# Shaping a minibinder against a Loigolactobacillus helicase helix-turn-helix protein

The target was the helicase helix-turn-helix domain-containing protein from Loigolactobacillus, possibly just one domain of it.

Target sequence: MADYFYLLILFDQQQWRRPLALKALLKGRRTVSNLYAGLDYGLLSLYQLLPHLPAEKFEQALRQLVEAGLIAQQGRQARLTVAGQKAKVAANKQLFLPQHYAGLKFQNSREFIARLFLVTQASSELKKHNRHYFPLAVAWSTQQAVKNWLRQQNAQTLVSQLHQEWYLLFATLPQWQADYYSQFLLGHQVQPASTQQADHWFAWSSLTGELVRQDTVHWFLQQVTAAPEQFPLLTSLWQPLATGPLGTSAAQTMTLCQQGLSLTEISRQRRIKQNTLKEHLLEAAILLPDFPFDHYLTASTRRQLTTIFADQPLATWKFSQLAATDLSFFDYRLFQIQKRKAHD

Starting minibinder: MRRRFSPRALYRLAEALGAARVFAPDRSGGRRRSRPLSPSEQRTFARGLRELYREYGIDPDDPVVRRLIDRMARTGIPSAQRELVLFLLFDAP

Co-folded model of the target and the binder:
């Protein structure tokens, strides 16, 4: 089955979806409009799955599905045709689909695995008393982080403990996945396979191989975070990289909100415009499961919005329906997010 | 001249002996299933693995290595890759 069939997974037969929002979500773009689309489509877990996806490849794949009669387009929106839905069912059976990938939960997973591979190389060379090896080619900041991390470790137990933790990780995988992923380890007198070679031997595309690799790393992080006492080394590698789902600036805003500061006070302290702080709140409303909607939507505002939209389906709401009111776009969008999350 | 071990060498040997692992552990894995090897084919593959390991300075009579060779030969695949890699990196499977 050709790789462009992967796109069928992103679309629905009944719901019109914006392909540009889907592309932005896969690339890790954080605009409120694109995050809300991810929430509305039930696809937030795919955040940043393909950060290097060339725009032309996504657009080419979409055109191929339209030309095949599997996707219907109308303006900036698209949905599956009847034939497209049948093809999606077939694609679900034949394509590898990530089972563990959680892009908002494990945002720094690519840095984590780069550090872990370099630590593995260094530990293997230390076991063999070799200080004259060519380190894995990674960013200088990654090398410095690993160097600092290694200085903090007990040299007498590092190698045996790292071996134990790798053994435990591989034991959690199906045999085929452990055999595949072990090809990328390197160390004393061991060269890794290239991704192209490994994907060739496993008889899948480079896209499928990327999905398998990302899903595997996210599975590892699920194991490490679920049982940190079994993975003390991996936990210490991950802990400085762990974040919540919010971007850095939005997370700072929410911390100050939790301390009781008003948006006016936060705007003054951080020297950030209130419209930007409202965008941080909307991001938090989308991404945090326990966002305090009642703190930012008054009962009066909520009653007005409830009256205006009444039994109108959420998908048909427009901000222009509030033109005769004093309600802001922030009020509208926050209410829309609340209602969408209540449908879960 | 000292060669560094690579998983590539196992797959090239398997291809040369007609024992290349083509997995389809399920259809979501996207891999093809290979047929089981006959006892004669298993012996030929095991011999090839022993010769390959000697070329890389890996003792084929080491108890760990011997067990891994026997498992690879029975499955017709380099299915012990994980354990061999850990053994080479850490001196333990």
């Amino acid at each position: 089955m050709a790789d462009y069939f992967y796109l069928l997974i992103l679309f629905d037969q009944q719901q019109w979806r914006r392909p540009l929002a889907l592309k932005a979500l896969l690339k890790g773009r954080r605009t409120v409009s694109n995050l809300y689309a991810g929430l509305d489509y039930g696809l937030l877990s795919l955040y940043q799955l393909l950060p290097h996806l060339p725009a032309e490849k996504f657009e080419q794949a979409l055109r191929q599905l339209v030309e095949a009669g599997l996707i219907a387009q109308q303006g900036r929106q698209a949905r599956l045709t009847v034939a497209g839905q049948k093809a999606k069912v077939a694609a679900n059976k034949q394509l590898f689909l990530p089972q563990h990938y959680a892009g908002l939960k494990f945002q720094n997973s690519r840095e984590f695995i780069a550090r872990l591979f370099l630590v593995t190389q260094a530990s293997s060379e230390l076991k063999k008393h070799n200080r004259h090896y060519f380190p894995l080619a990674v960013a200088w900041s990654t090398q410095q982080a690993v160097k600092n991390w290694l200085r903090q470790q007990n040299a007498q137990t590092l190698v045996s403990q790292l071996h134990q933790e790798w053994y435990l990780l591989f034991a959690t995988l199906p045999q085929w996945q452990a055999d595949y992923y072990s090809q990328f380890l390197l160390g004393h007198q061991v060269q890794p396979a290239s991704t192209q070679q490994a994907d060739h031997w496993f008889a899948w595309s480079s896209l499928t191989g990327e999905l398998v690799r990302q899903d595997t790393v996210h599975w590892f992080l699920q194991q490490v975070t679920a049982a940190p006492e079994q993975f003390p080394l991996l936990t210490s590698l991950w802990q400085p990289l762990a974040t919540g789902p919010l971007g850095t600036s939005a997370a700072q805003t929410m911390t100050l909100c939790q301390q009781g500061l008003s948006l006016t006070e936060i705007s003054r302290q951080r020297r950030i415009k209130q419209n930007t702080l409202k965008e941080h709140l909307l991001e938090a409303a989308i991404l945090l499961p326990d966002f305090p909607f009642d703190h930012y939507l008054t009962a009066s505002t909520r009653r007005q919005l409830t009256t205006i939209f009444a039994d109108q389906p959420l998908a048909t709401w427009k901000f222009s329906q509030l033109a005769a009111t004093d309600l802001s776009f922030f009020d509208y969008r926050l209410f829309q997010i609340q209602k969408r999350k209540a449908h879960d | 001249m000292r060669r560094r071990f690579s998983p590539r060498a196992l797959y090239r040997l398997a291809e040369a002996l007609g024992a290349a692992r083509v997995f389809a552990p399920d259809r979501s894995g996207g891999r093809r299933r290979s047929r089981p090897l006959s006892p004669s084919e298993q012996r030929t593959f095991a011999r090839g693995l022993r010769e390959l390991y000697r070329e890389y300075g890996i003792d084929p009579d080491d108890p760990v290595v011997r067990r891994l060779i026997d498992r690879m030969a029975r499955t017709g695949i380099p299915s012990a890759q994980r354990e061999l890699v850990l053994f080479l990196l850490f001196d333990a499977p």

Every structure and binding change here was predicted by a computational model, not measured.

## The binder's N-terminal loop and helix 1

Let's begin with R8F, which gave a predicted gain in binding. Arg8, in the binder's helix 1, had rested against the target's Trp201. Phenylalanine leaned on the target's Gln197 instead, and the backbone of binder Pro78 picked up a hydrogen bond to target Gln175. This patch may prefer an uncharged side chain. The variant became the parent, the design on which further mutations were made.

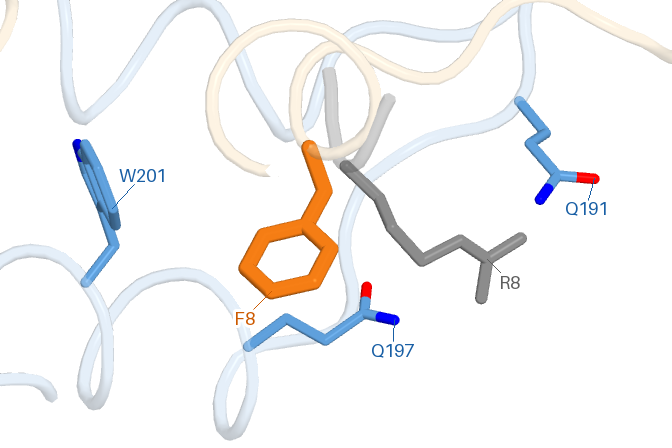
R8F beside target Gln191, Gln197 and Trp201, with the old side chain gray, the new one orange and target residues blue. Dashes in these pictures mark polar contacts in a single prediction; the text follows the consensus of the predictions, so the two can differ.

F5L ranked lower than the parent. Leucine preserved this loop position's backbone hydrogen bonds to target Gln189 and Gln191. Farther away, binder Arg82 gained contact with target Ser182, but binder Pro78 and Gln81 lost hydrogen bonds to target Gln175 and Asp179. Perhaps the ring helped seat the binder as a whole, and Phe5 stayed.

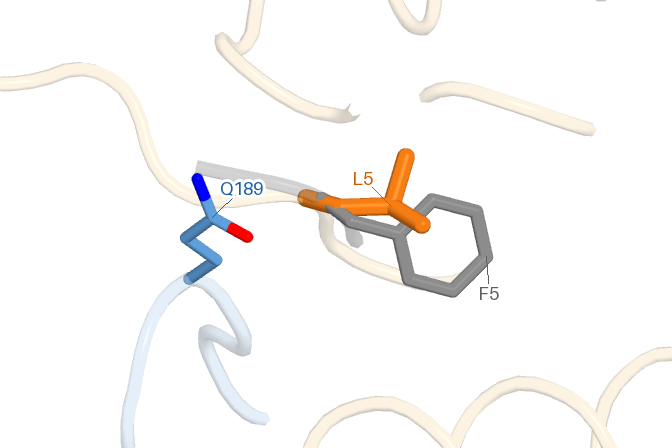
F5L beside target Gln189.

## Helix 5 and the surface beneath it

L89Q brought a large predicted loss. Binder Leu89 had nestled among target Ser124, Leu185, Leu186, Gly187 and Val190, with its backbone hydrogen-bonded to Ser124. With glutamine, the model could not place the binder reliably. Burying a polar amide in this largely nonpolar pocket was probably costly.

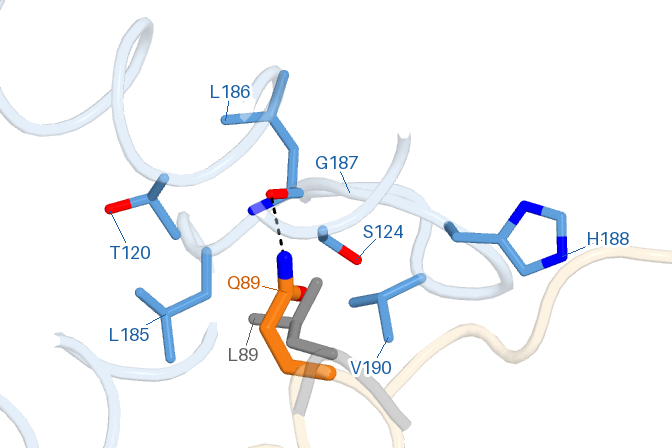
L89Q among target Thr120, Ser124, Leu185, Leu186, Gly187, His188 and Val190.

Next door, L88H left the ranking essentially unchanged. Leucine had lain against target Val190, whereas histidine only grazed target Gln175 and Asp179, with the binder docked differently. That tie told us little about histidine in the original site, and Leu88 was retained.

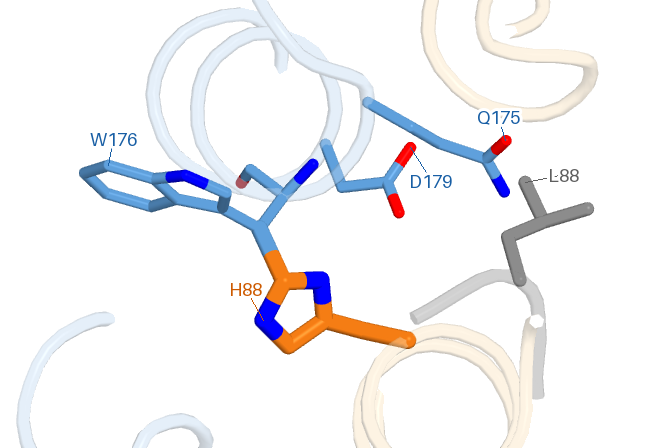
L88H near target Gln175, Trp176 and Asp179, with the old binder overlaid on the new pose.

R82H ranked far below the parent. Arginine had lain against target Phe170, presumably through its long aliphatic stem. The histidine variant yielded no trustworthy pose, so there were no new contacts to explain the drop, and it was set aside.

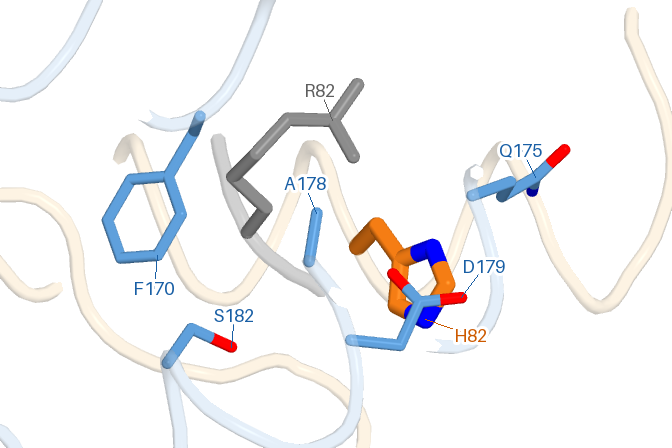
R82H near target Phe170, Gln175, Ala178, Asp179 and Ser182, with the variant overlaid on the parent's pose.

With F90Y, there was no clear predicted gain or loss. Phe90 had sat among target Val159, Leu162, His163 and Trp166. Tyrosine found no consistent partner, and the binder adopted another pose. The added hydroxyl may have fitted that mostly hydrophobic pocket poorly, although the ranking showed no penalty. Phe90 remained.

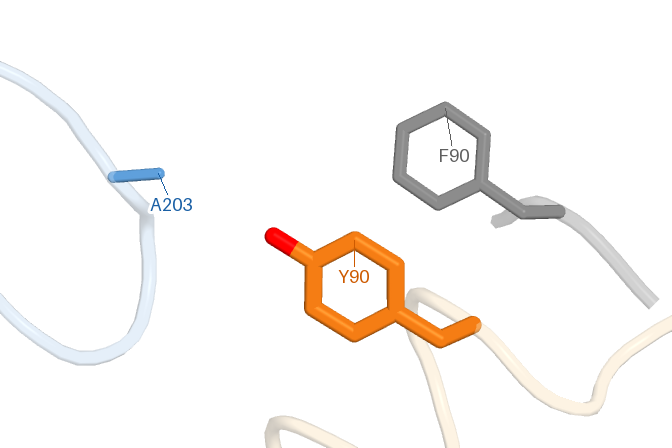
F90Y near target Ala203, with the old binder overlaid on the new pose.

## Helix 2 and the N-terminal loop

F23L ranked level with the parent and was not kept. Both side chains, in the binder's helix 2, merely brushed target Trp201, while binder Val85 gained contact with target Ser182. So peripheral a position apparently accepted either hydrophobic residue.

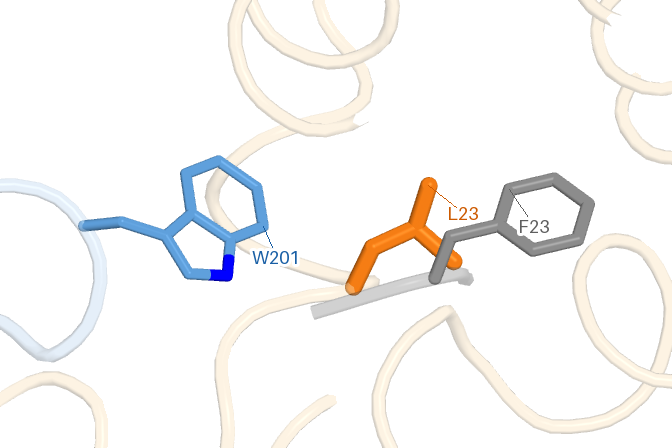
F23L beside target Trp201.

R4P produced a predicted gain. Proline lay against target Gln189 and Gln191 just as arginine had, so the contacts did not explain the difference. One possibility is that proline stiffened the loop next to binder Phe5, whose backbone paired with those same glutamines. This variant, carrying R4P and R8F, became the parent.

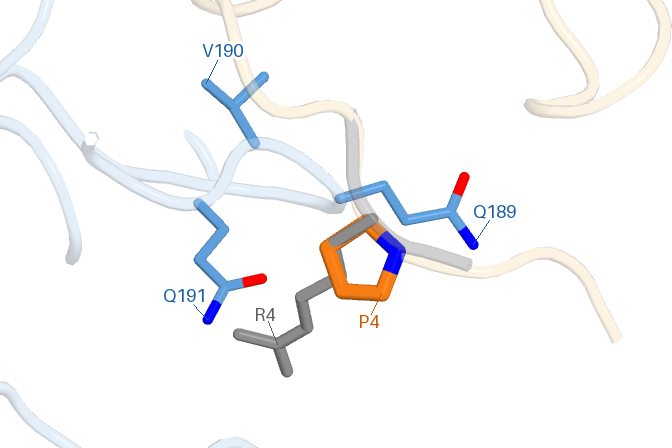
R4P beside target Gln189, Val190 and Gln191.

## Helix 5 and its neighbouring loops

R82H, tried again on this parent, ranked higher. Histidine kept arginine's contact with target Phe170, added Ala178, and hydrogen-bonded to Asp179 through both side chain and backbone. The binder shifted: its Gln81 engaged Asp179 more closely, and its Tyr11 reached target Gln183. In exchange, binder Asp91 gave up its contact with target Lys127 and its salt bridge to Lys128, and binder Ala92 lost a backbone hydrogen bond to target His163.

Notice that only R4P distinguished this variant from the earlier His82 one. The compact, polar ring seemed to suit this site only in the right background, though variability in the prediction may also have contributed. R82H was carried forward.

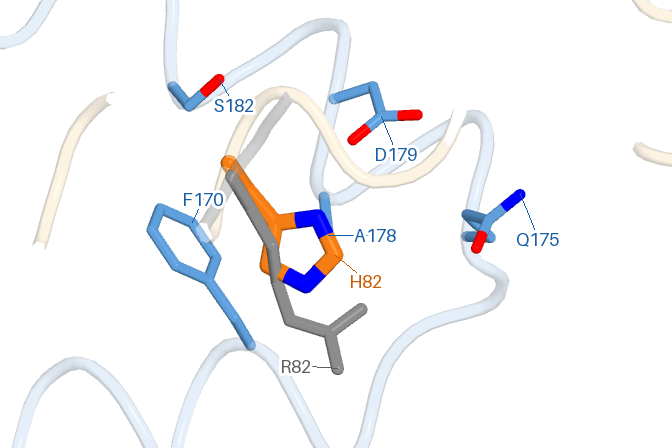
R82H beside target Phe170, Gln175, Ala178, Asp179 and Ser182.

For Q81L, the predicted loss was large. Binder Gln81 had rested on target Asp179, hydrogen-bonding to it through backbone and side chain. Leucine held no lasting contact, the pose shifted, and binder Phe90 slipped off target Val159. Removing the amide probably undid a polar anchor, so Gln81 stayed.

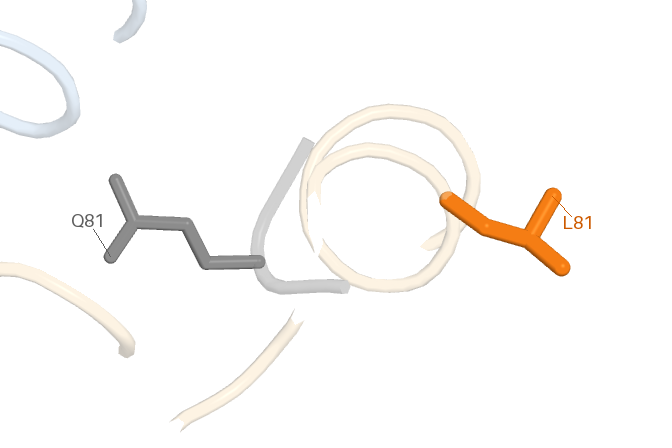
Q81L with the old binder overlaid on the new pose and no target residue close enough to draw.

G30A made no appreciable difference to the ranking. Neither glycine nor alanine in this binder loop consistently touched the target, which plausibly explains the indifference. Binder Ala20 did gain contact with target Trp201, but the mutation was not adopted.

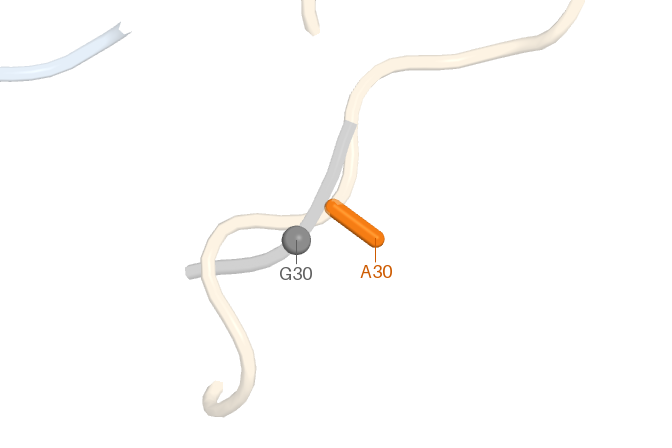
G30A, with no target residue close enough to draw.

S79A ranked much lower. Ser79, in the loop before helix 5, had only skimmed target Gln175 and Asp179. Alanine made no stable contact, and the binder docked differently. Such faint contacts hardly account for the drop. Serine often caps the start of a helix, so its hydroxyl may have supported the binder's own structure. It was retained.

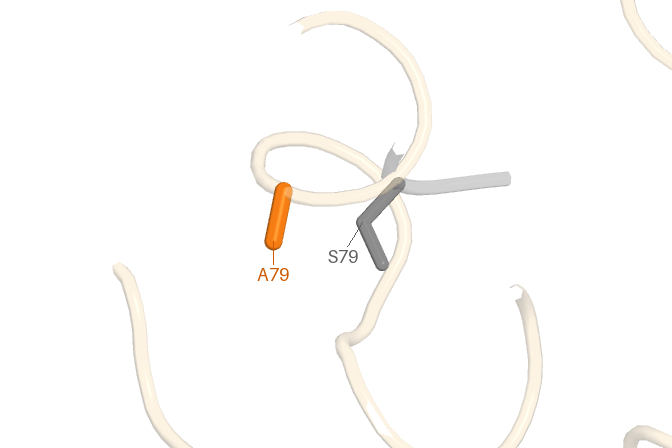
S79A with the old binder overlaid on the new pose and no target residue close enough to draw.

A steep predicted loss followed D91L. Asp91, at the end of helix 5, had hydrogen-bonded to target His163, and with leucine no dependable pose emerged. A hydrophobic side chain could not replace that bond and was probably ill suited to a spot near the target's lysines. The parent stood.

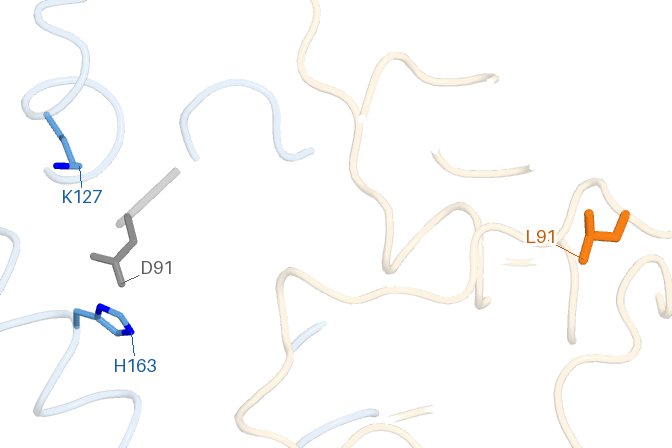
D91L near target Lys127 and His163, with the variant overlaid on the parent's pose.

## The Trp201 patch and the Gln189 loop

F8A ranked about even with the parent. Binder Phe8 had by then been touching both target Gln197 and Trp201, and alanine kept only Trp201. Binder Gln81 gained a hydrogen bond to target Ser182, while binder Asp91 lost its bond to target His163. The ring looked dispensable here, suggesting that R8F may have helped mainly by removing arginine. With no gain, Phe8 stayed.

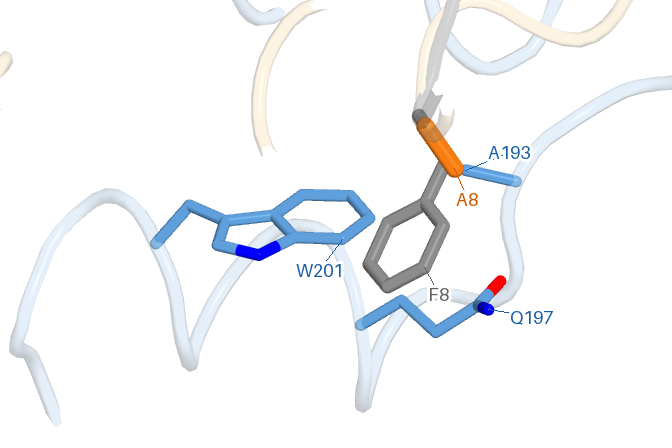
F8A beside target Ala193, Gln197 and Trp201.

R2H ranked far lower than the parent. Arg2, in the binder's N-terminal loop, had made only glancing contact with target Gln189, yet the histidine variant could not be docked with confidence. The contacts did not explain so large an effect, though arginine's charge may have complemented the nearby target Glu125.

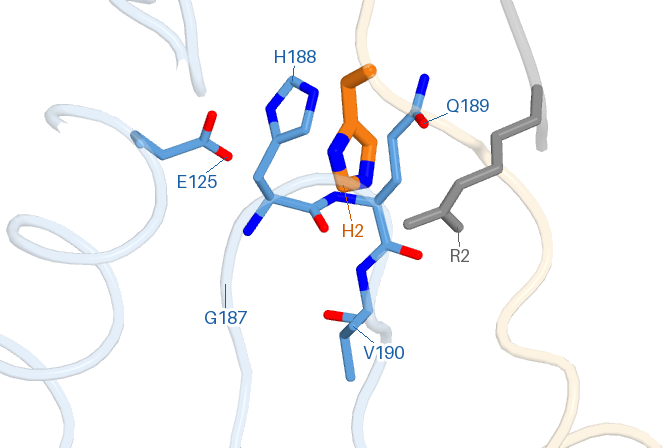
R2H near target Glu125, Gly187, His188, Gln189 and Val190, with the variant overlaid on the parent's pose.

## The interface as a whole

The best design carried R4P, R8F and R82H. It ranked far higher than the starting minibinder, with a confidently predicted interface.

Final sequence: MRRPFSPFALYRLAEALGAARVFAPDRSGGRRRSRPLSPSEQRTFARGLRELYREYGIDPDDPVVRRLIDRMARTGIPSAQHELVLFLLFDAP

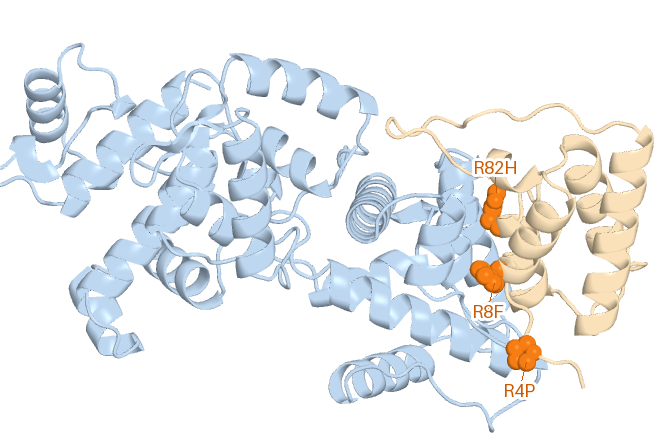
The final complex, with the target pale blue, the binder pale orange and side chains that differ from the start as orange spheres.

So what did this target want? The predictions favored a hydrophobic face on the binder's helix 5. Leu89 filled the pocket by target Leu185 and Val190, supported by binder Val85 and Leu88, while binder Leu86 and Phe90 covered the surface around target His163 and Trp166. More polar residues at 88 and 90 changed the pose without a predicted gain.

Around that face, the predictions favored hydrogen-bonding side chains: binder Gln81 and His82 at target Asp179, and binder Asp91 at target His163. His82 was favored only alongside Pro4. Near the binder's N-terminus, they favored Pro4 and Phe5 along target Gln189 and Gln191, and an uncharged residue, large or small, at position 8 by target Trp201.

The predictions argued against glutamine at binder position 89 and leucine at 5, 81 or 91. They also warned against treating light contact as freedom to mutate: positions 23 and 30 tolerated the changes tried, but replacing Arg2 or Ser79 brought large predicted losses.